# Mutating a minibinder against a Hypocreales phosphoglycerate mutase family protein

Target: MRFAIFAACAATFGAAAAAPACQPDSSVAAAGQKPSFFLIRHAEKNQDGTISAQGMQREQCLVKVFGRDSKYDIRHIMVQTPHPGECAGQAALRYNGPGNVLIAWEHHNLRKVSEAIGGKDVPKYPGSQFDLIYNQPSPYREVTVTSEECPGLDSGEY

Starting binder: MSPKSDISLQLLLAALDFGAKYGDKPNEEPLILDIIDEDDNGVKARVESFYKEDVEDFLKILKKSNPDDIISADISYDEETGKYVLDIEMK

The predicted pose of the binder on its target:
Amino acid sequence: MRFAIFAACAATFGAAAAAPACQPDSSVAAAGQKPSFFLIRHAEKNQDGTISAQGMQREQCLVKVFGRDSKYDIRHIMVQTPHPGECAGQAALRYNGPGNVLIAWEHHNLRKVSEAIGGKDVPKYPGSQFDLIYNQPSPYREVTVTSEECPGLDSGEY
Amino acid sequence: MSPKSDISLQLLLAALDFGAKYGDKPNEEPLILDIIDEDDNGVKARVESFYKEDVEDFLKILKKSNPDDIISADISYDEETGKYVLDIEMK
């Protein structure tokens, strides 16, 4: 029964179709809050989906990069689940608390998340890289790309 | 004895580990971790998702890596948002 969420043609289904797909939602634009958003790719995995040795090394690096004493001041963290649902970019824009937001996602959709936040001309995240940080400060139109610079993984030059 | 600055890092690591485990698909519901309060003695955090198993799985990851640091963990349902909420206190 819950399953029958209606693909049916009630007038409300135009609205359901309008909610998906990481589109900007001006009704939640909290312009006065002004957190920065930092978007990263999830760490390296083995073929079987378990975290790899490189992935574990990267996660240990990332807790230092984004930790409490870092310049990023992260207070809100968003990661993927195995379930379909709300666009991460729209969810991120509703954050109105202190500090900044870290979003960890698979690389194919990072541009869409950034665009939903308001990014313009957002670069495609290369499939061969795991170290990019998309830095997206208010008013969110500009995205700058830096590296996590993890020792032993990222060569340390960018 | 545990370093005070490492408490919020334990939560961050658990979140990153959760996302890496599940992050193979486009347009997935986010798991949200919010650092509510943090000082030299501990951290209060909130984890939320529309799916109860997501907050349960996060807690399993956190307990596996930090079994002695969790003071309390409580899962509830927020009728106003429709989300399951895990409230965590760590030291």

All structures and outcomes here were predicted by computation, and none was measured.

## Step 1: L16F

With L16F in the binder, the target was predicted to be held about as tightly. In helix 1, the new ring kept leucine's contacts with target E59 and L62 and reached V63 and L102. Binder L12 lost target V63 and F66, perhaps cancelling the gain. The starting design remained the current lead.

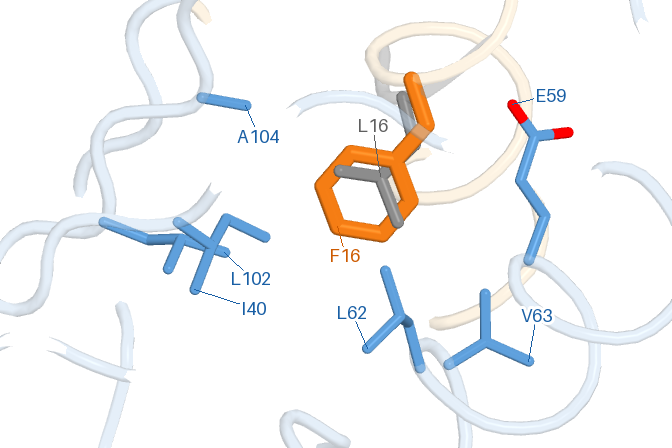
L16F near target E59, L62, V63 and L102, with the old side chain gray, the new one orange and target residues blue. In every panel, a dashed line is a polar contact in that particular model; the text counts only contacts that most of the models share.

## Step 2: L33R

L33R seemed unfavorable to binding in the model and was dropped. This strand 1 position kept its backbone hydrogen bond and packing with target I77, but binder I32 lost target M78. A charged side chain probably suited this hydrophobic stretch less well.

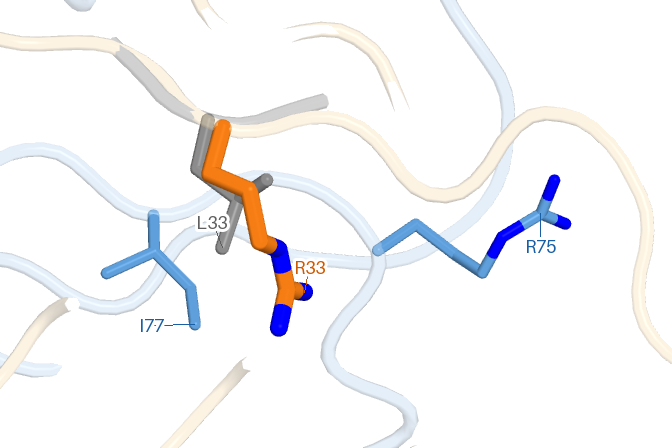
L33R with target R75 and I77.

## Step 3: K4A

When K4A was applied, predicted binding persisted essentially unchanged. Alanine removed a helix 1 charge near target R68, but relieving that repulsion brought no evident benefit, and the lysine stayed.

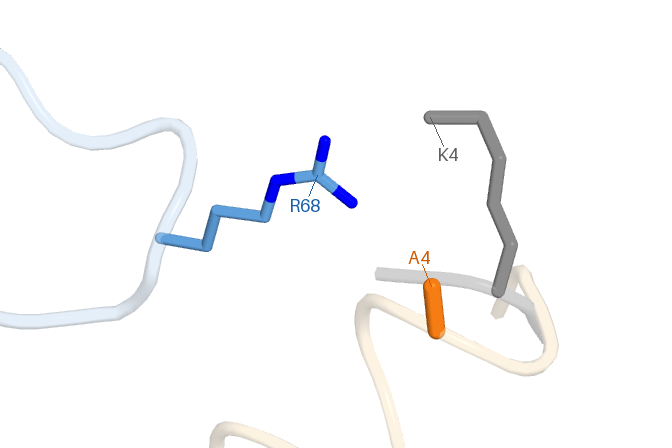
K4A beside target R68.

## Step 4: P26K

With P26K, the target was expected to be held more tightly, and this became the current lead. The loop proline had grazed target E106 and N109, and lysine only brushed N109. Binder N27, however, gained a backbone hydrogen bond to target Q80 and contacts with P82 and H83, while binder E28 lost its bond to Q80. Removing proline's constraint may have let the loop settle better.

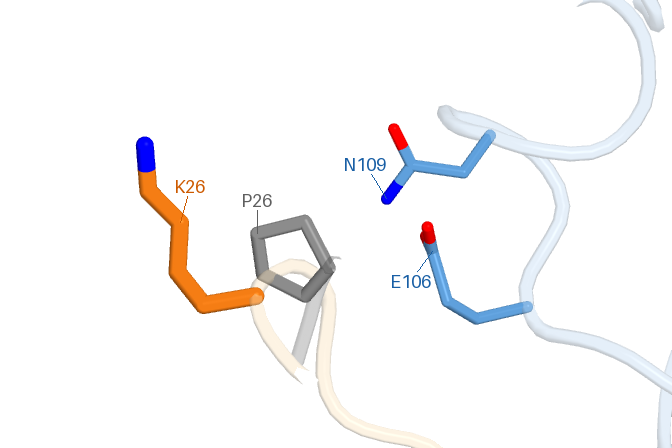
P26K near target E106 and N109.

## Step 5: G19A

G19A appeared inconsequential for predicted binding. The helix 1 glycine had lain lightly against target H42, V79 and Q80. Alanine's methyl met V79 and A104, apparently fitting without adding much, and was not kept.

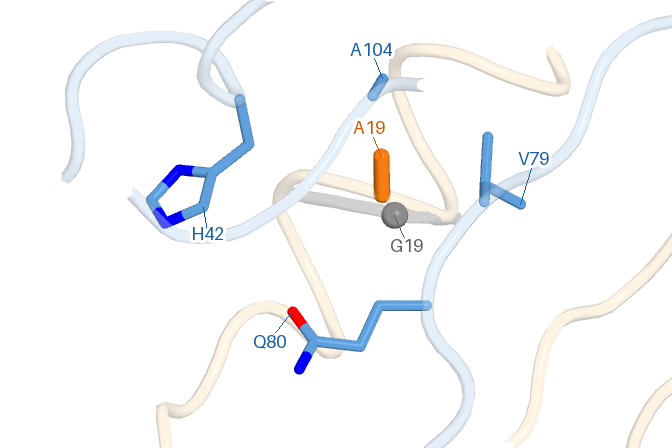
G19A among target H42, V79, Q80 and A104.

## Step 6: P30R

When P30R was introduced, modelled binding weakened sharply, ruling it out. The strand 1 proline had nestled against target M78, A88 and W105. Arginine yielded no reliable placement of the binder, so its contacts were unknown; a charged group plausibly clashed with this nonpolar patch.

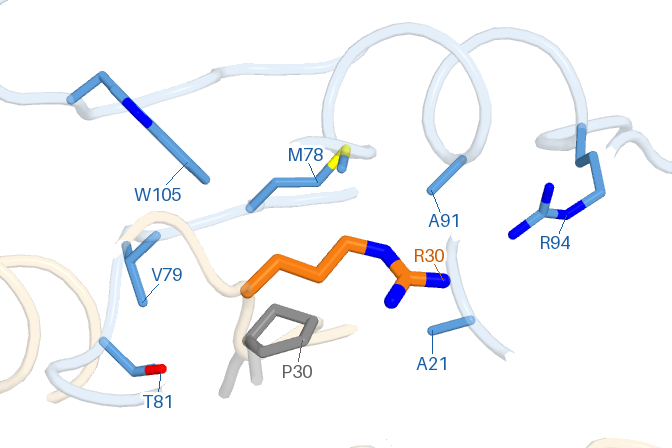
P30R near target M78, A91 and W105.

## Step 7: E29F

With E29F, the predicted hold on the target was far weaker, and the mutation was discarded. The loop glutamate had paired its backbone with target T81 and H83 and bonded to the backbone of E86. Phenylalanine retained a backbone bond to T81 but lost the rest and lay against target P20. The ring may have been too bulky for the original arrangement.

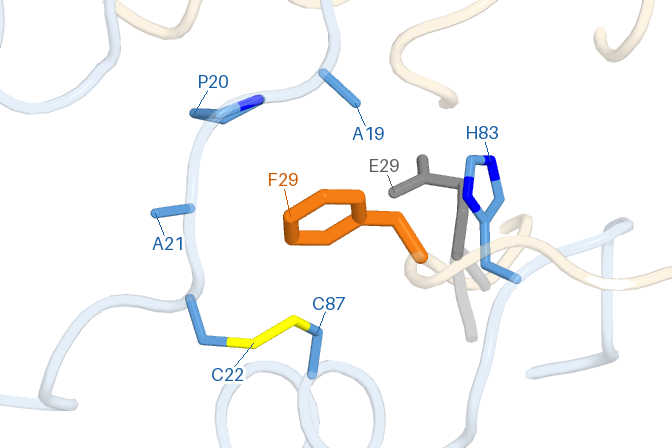
E29F near target P20, A21 and H83, with the old binder laid onto the new pose.

## Step 8: A15I

A15I seemed favorable to computed binding and joined P26K in the current lead. In helix 1, alanine had scarcely reached target I77 and V79, whereas isoleucine rested against both, probably filling a hydrophobic gap. Binder G23 and E28 also gained backbone hydrogen bonds to target K45 and H83, respectively, although binder E28 lost a salt bridge to target K112.

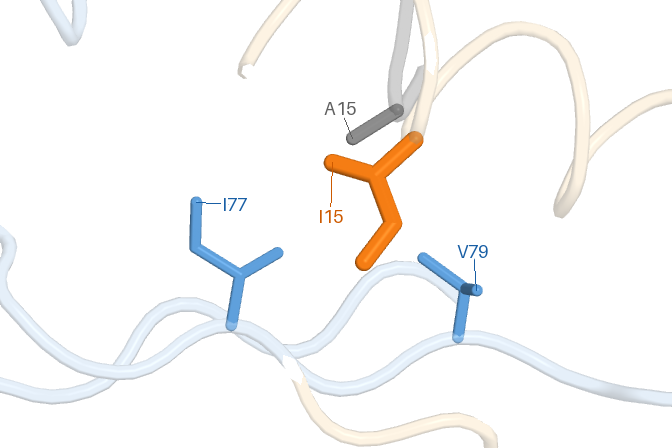
A15I with target I77 and V79.

## Step 9: S8Q

When S8Q was applied, the predicted grip stayed about the same. Glutamine extended from helix 1 to lie against target R68, which serine had only skimmed, but formed no hydrogen bond with it. Serine was retained.

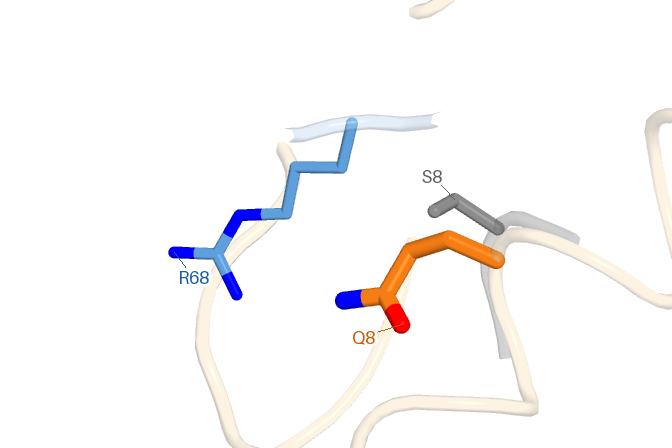
S8Q beside target R68.

## Step 10: F50M

With F50M, the target was expected to be held about equally well, so the current lead stood. The loop phenylalanine had only glanced off target E86, and methionine found no lasting partner, suggesting a peripheral position.

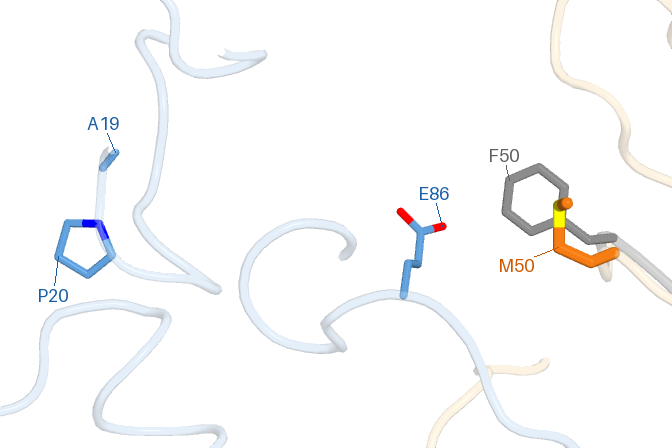
F50M near target A19, P20 and E86.

## Step 11: L16H

L16H appeared strongly unfavorable to predicted binding and was rejected. Leucine had sat against target L62, whereas histidine lay by H42 and A43. Along helix 1, binder L12 lost target F66, and binder D17 its backbone bond to target E59. Since phenylalanine had been tolerated in the starting design, polarity was a likelier cause than ring size.

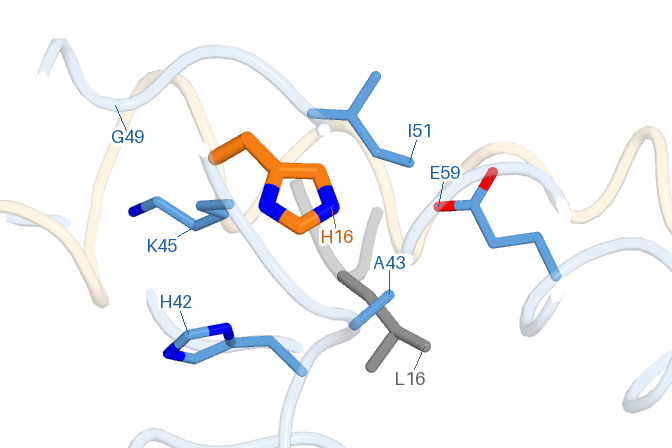
L16H near target H42, A43 and E59, with the old binder laid onto the new pose.

## Step 12: Y51F

When Y51F was made, modelled binding hardly changed. The loop's ring still leaned on target H83, and the hydrogen bond lost to the backbone of target P84 looked dispensable. The current lead kept its tyrosine.

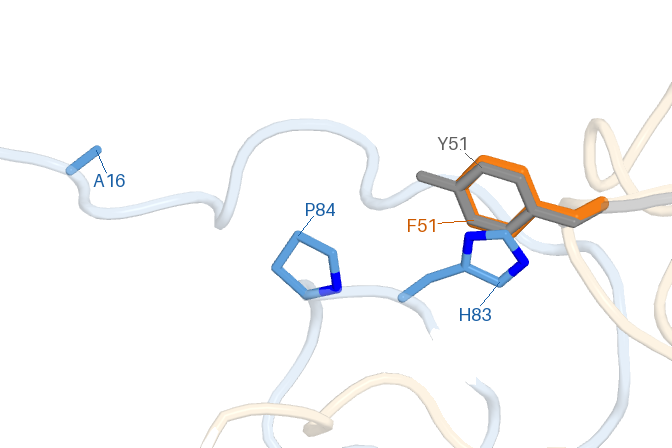
Y51F with target H83 and P84.

## Step 13: L9F

With L9F, the computed hold on the target was much as before. Phenylalanine preserved this helix 1 position's contact with target V63 and added K64 and G67. The wider footprint brought no clear return, and leucine stayed.

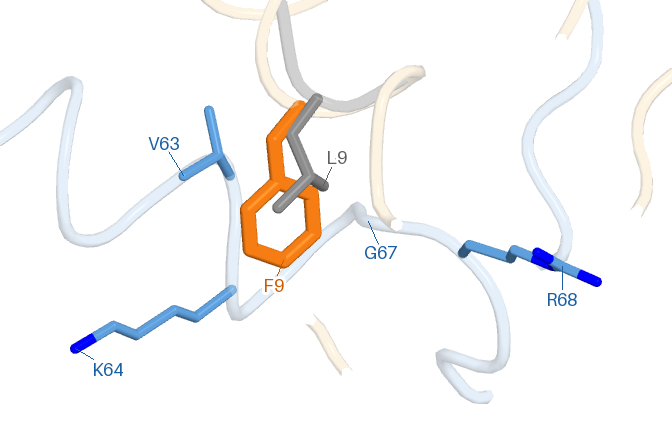
L9F with target V63, K64 and G67.

## Step 14: G19K

G19K seemed to harm predicted binding and was left out. Lysine pressed against target H42, V79 and Q80, which glycine had merely approached. Binder D17, G23 and D24 lost backbone bonds to target E59, K45 and Q80, respectively, despite new contacts from binder K25 and K26. A space that accepted alanine was probably too tight for a long, charged chain.

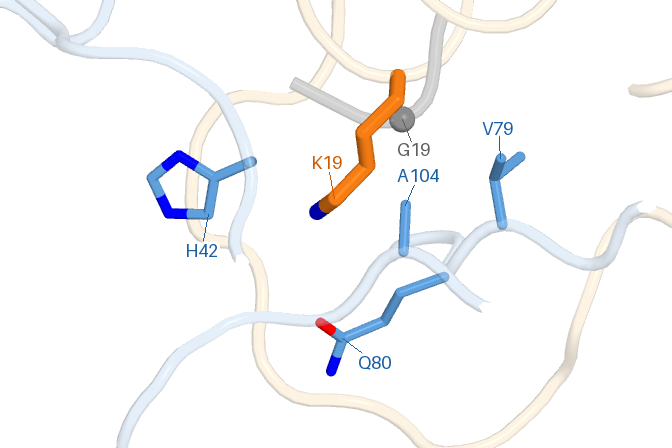
G19K among target H42, V79 and Q80.

## Step 15: K83R

When K83R was applied, expected binding held steady, and the mutation was not adopted. On strand 4, either side chain formed a salt bridge with target E86 while lying near the like-charged R94, making the two effectively interchangeable.

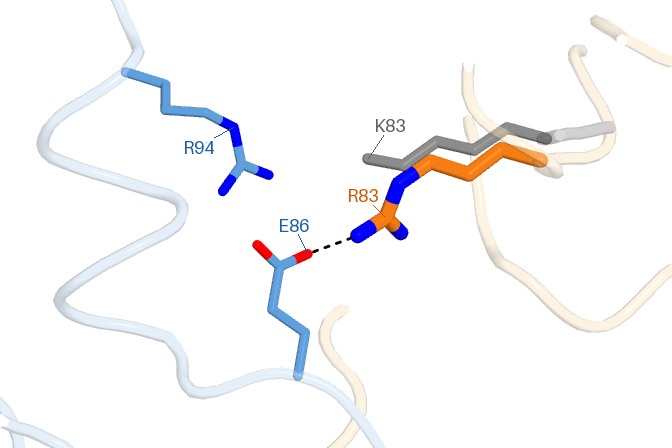
K83R with target E86 and R94.

## Step 16: E29L

With E29L, the target was predicted to be held about as firmly, and glutamate was kept. Leucine preserved the loop's backbone pairing with target T81 and H83, shedding both the hydrogen bond to E86 and the repulsion from it. Alongside E29F, this suggested that the backbone arrangement mattered more than the charge.

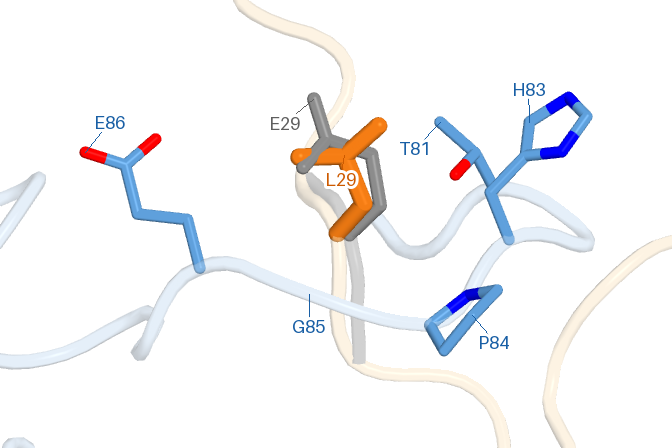
E29L with target T81, H83 and E86.

## Step 17: P30D

P30D appeared highly unfavorable to modelled binding and was set aside. Aspartate still touched target M78 and W105, as proline had, but binder I32 lost target M78, and binder K25 lost target E106. With arginine also faring badly, the likely costs were a charge against a hydrophobic surface and the loss of proline's rigidity.

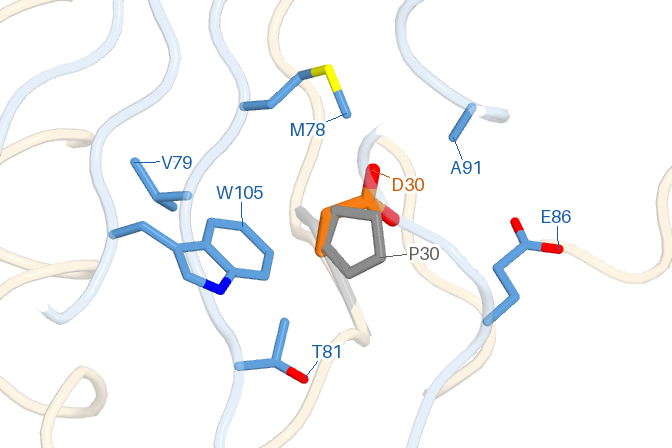
P30D near target M78, E86 and W105.

## The final design

The best design overall carried A15I+P26K and was predicted to bind far better than the starting one.

Final binder: MSPKSDISLQLLLAILDFGAKYGDKKNEEPLILDIIDEDDNGVKARVESFYKEDVEDFLKILKKSNPDDIISADISYDEETGKYVLDIEMK

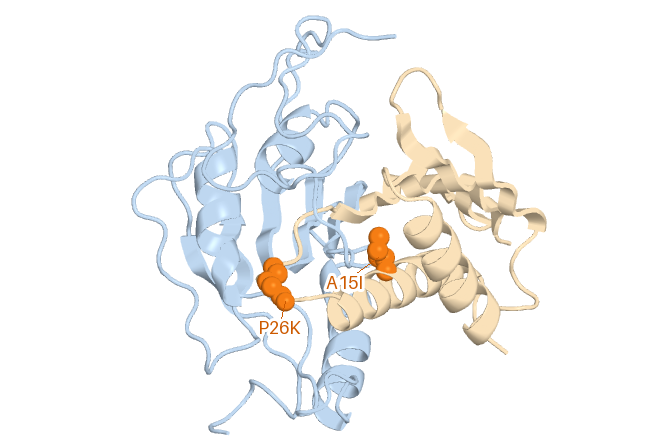
The whole final complex, with the target pale blue, the binder pale orange and the side chains that differ from the start as orange spheres.

## What the target wants

The predictions favored a hydrophobic face on binder helix 1, with L9, L12, L13 and L16 covering target L62, V63 and F66, and I15 and F18 meeting the target strand around V79. Enlarging position 15 to isoleucine helped, whereas phenylalanine at 9 or 16 added nothing clear. Position 16 was best kept nonpolar and position 19 small.

They also favored intact backbone pairing from binder E29, L31, L33 and I35 to the target stretch from R75 to H83, with proline at 30 against target M78 and W105 and leucine at 33 against target I77. Position 29 accepted glutamate or leucine, and the preceding loop did better with lysine than proline at 26, apparently through its neighbors' contacts.

The substitutions to avoid, by these predictions, were charged residues at binder positions 19, 30 and 33, histidine at 16 and phenylalanine at 29. The changes tried at 4, 8, 50, 51 and 83 made little difference.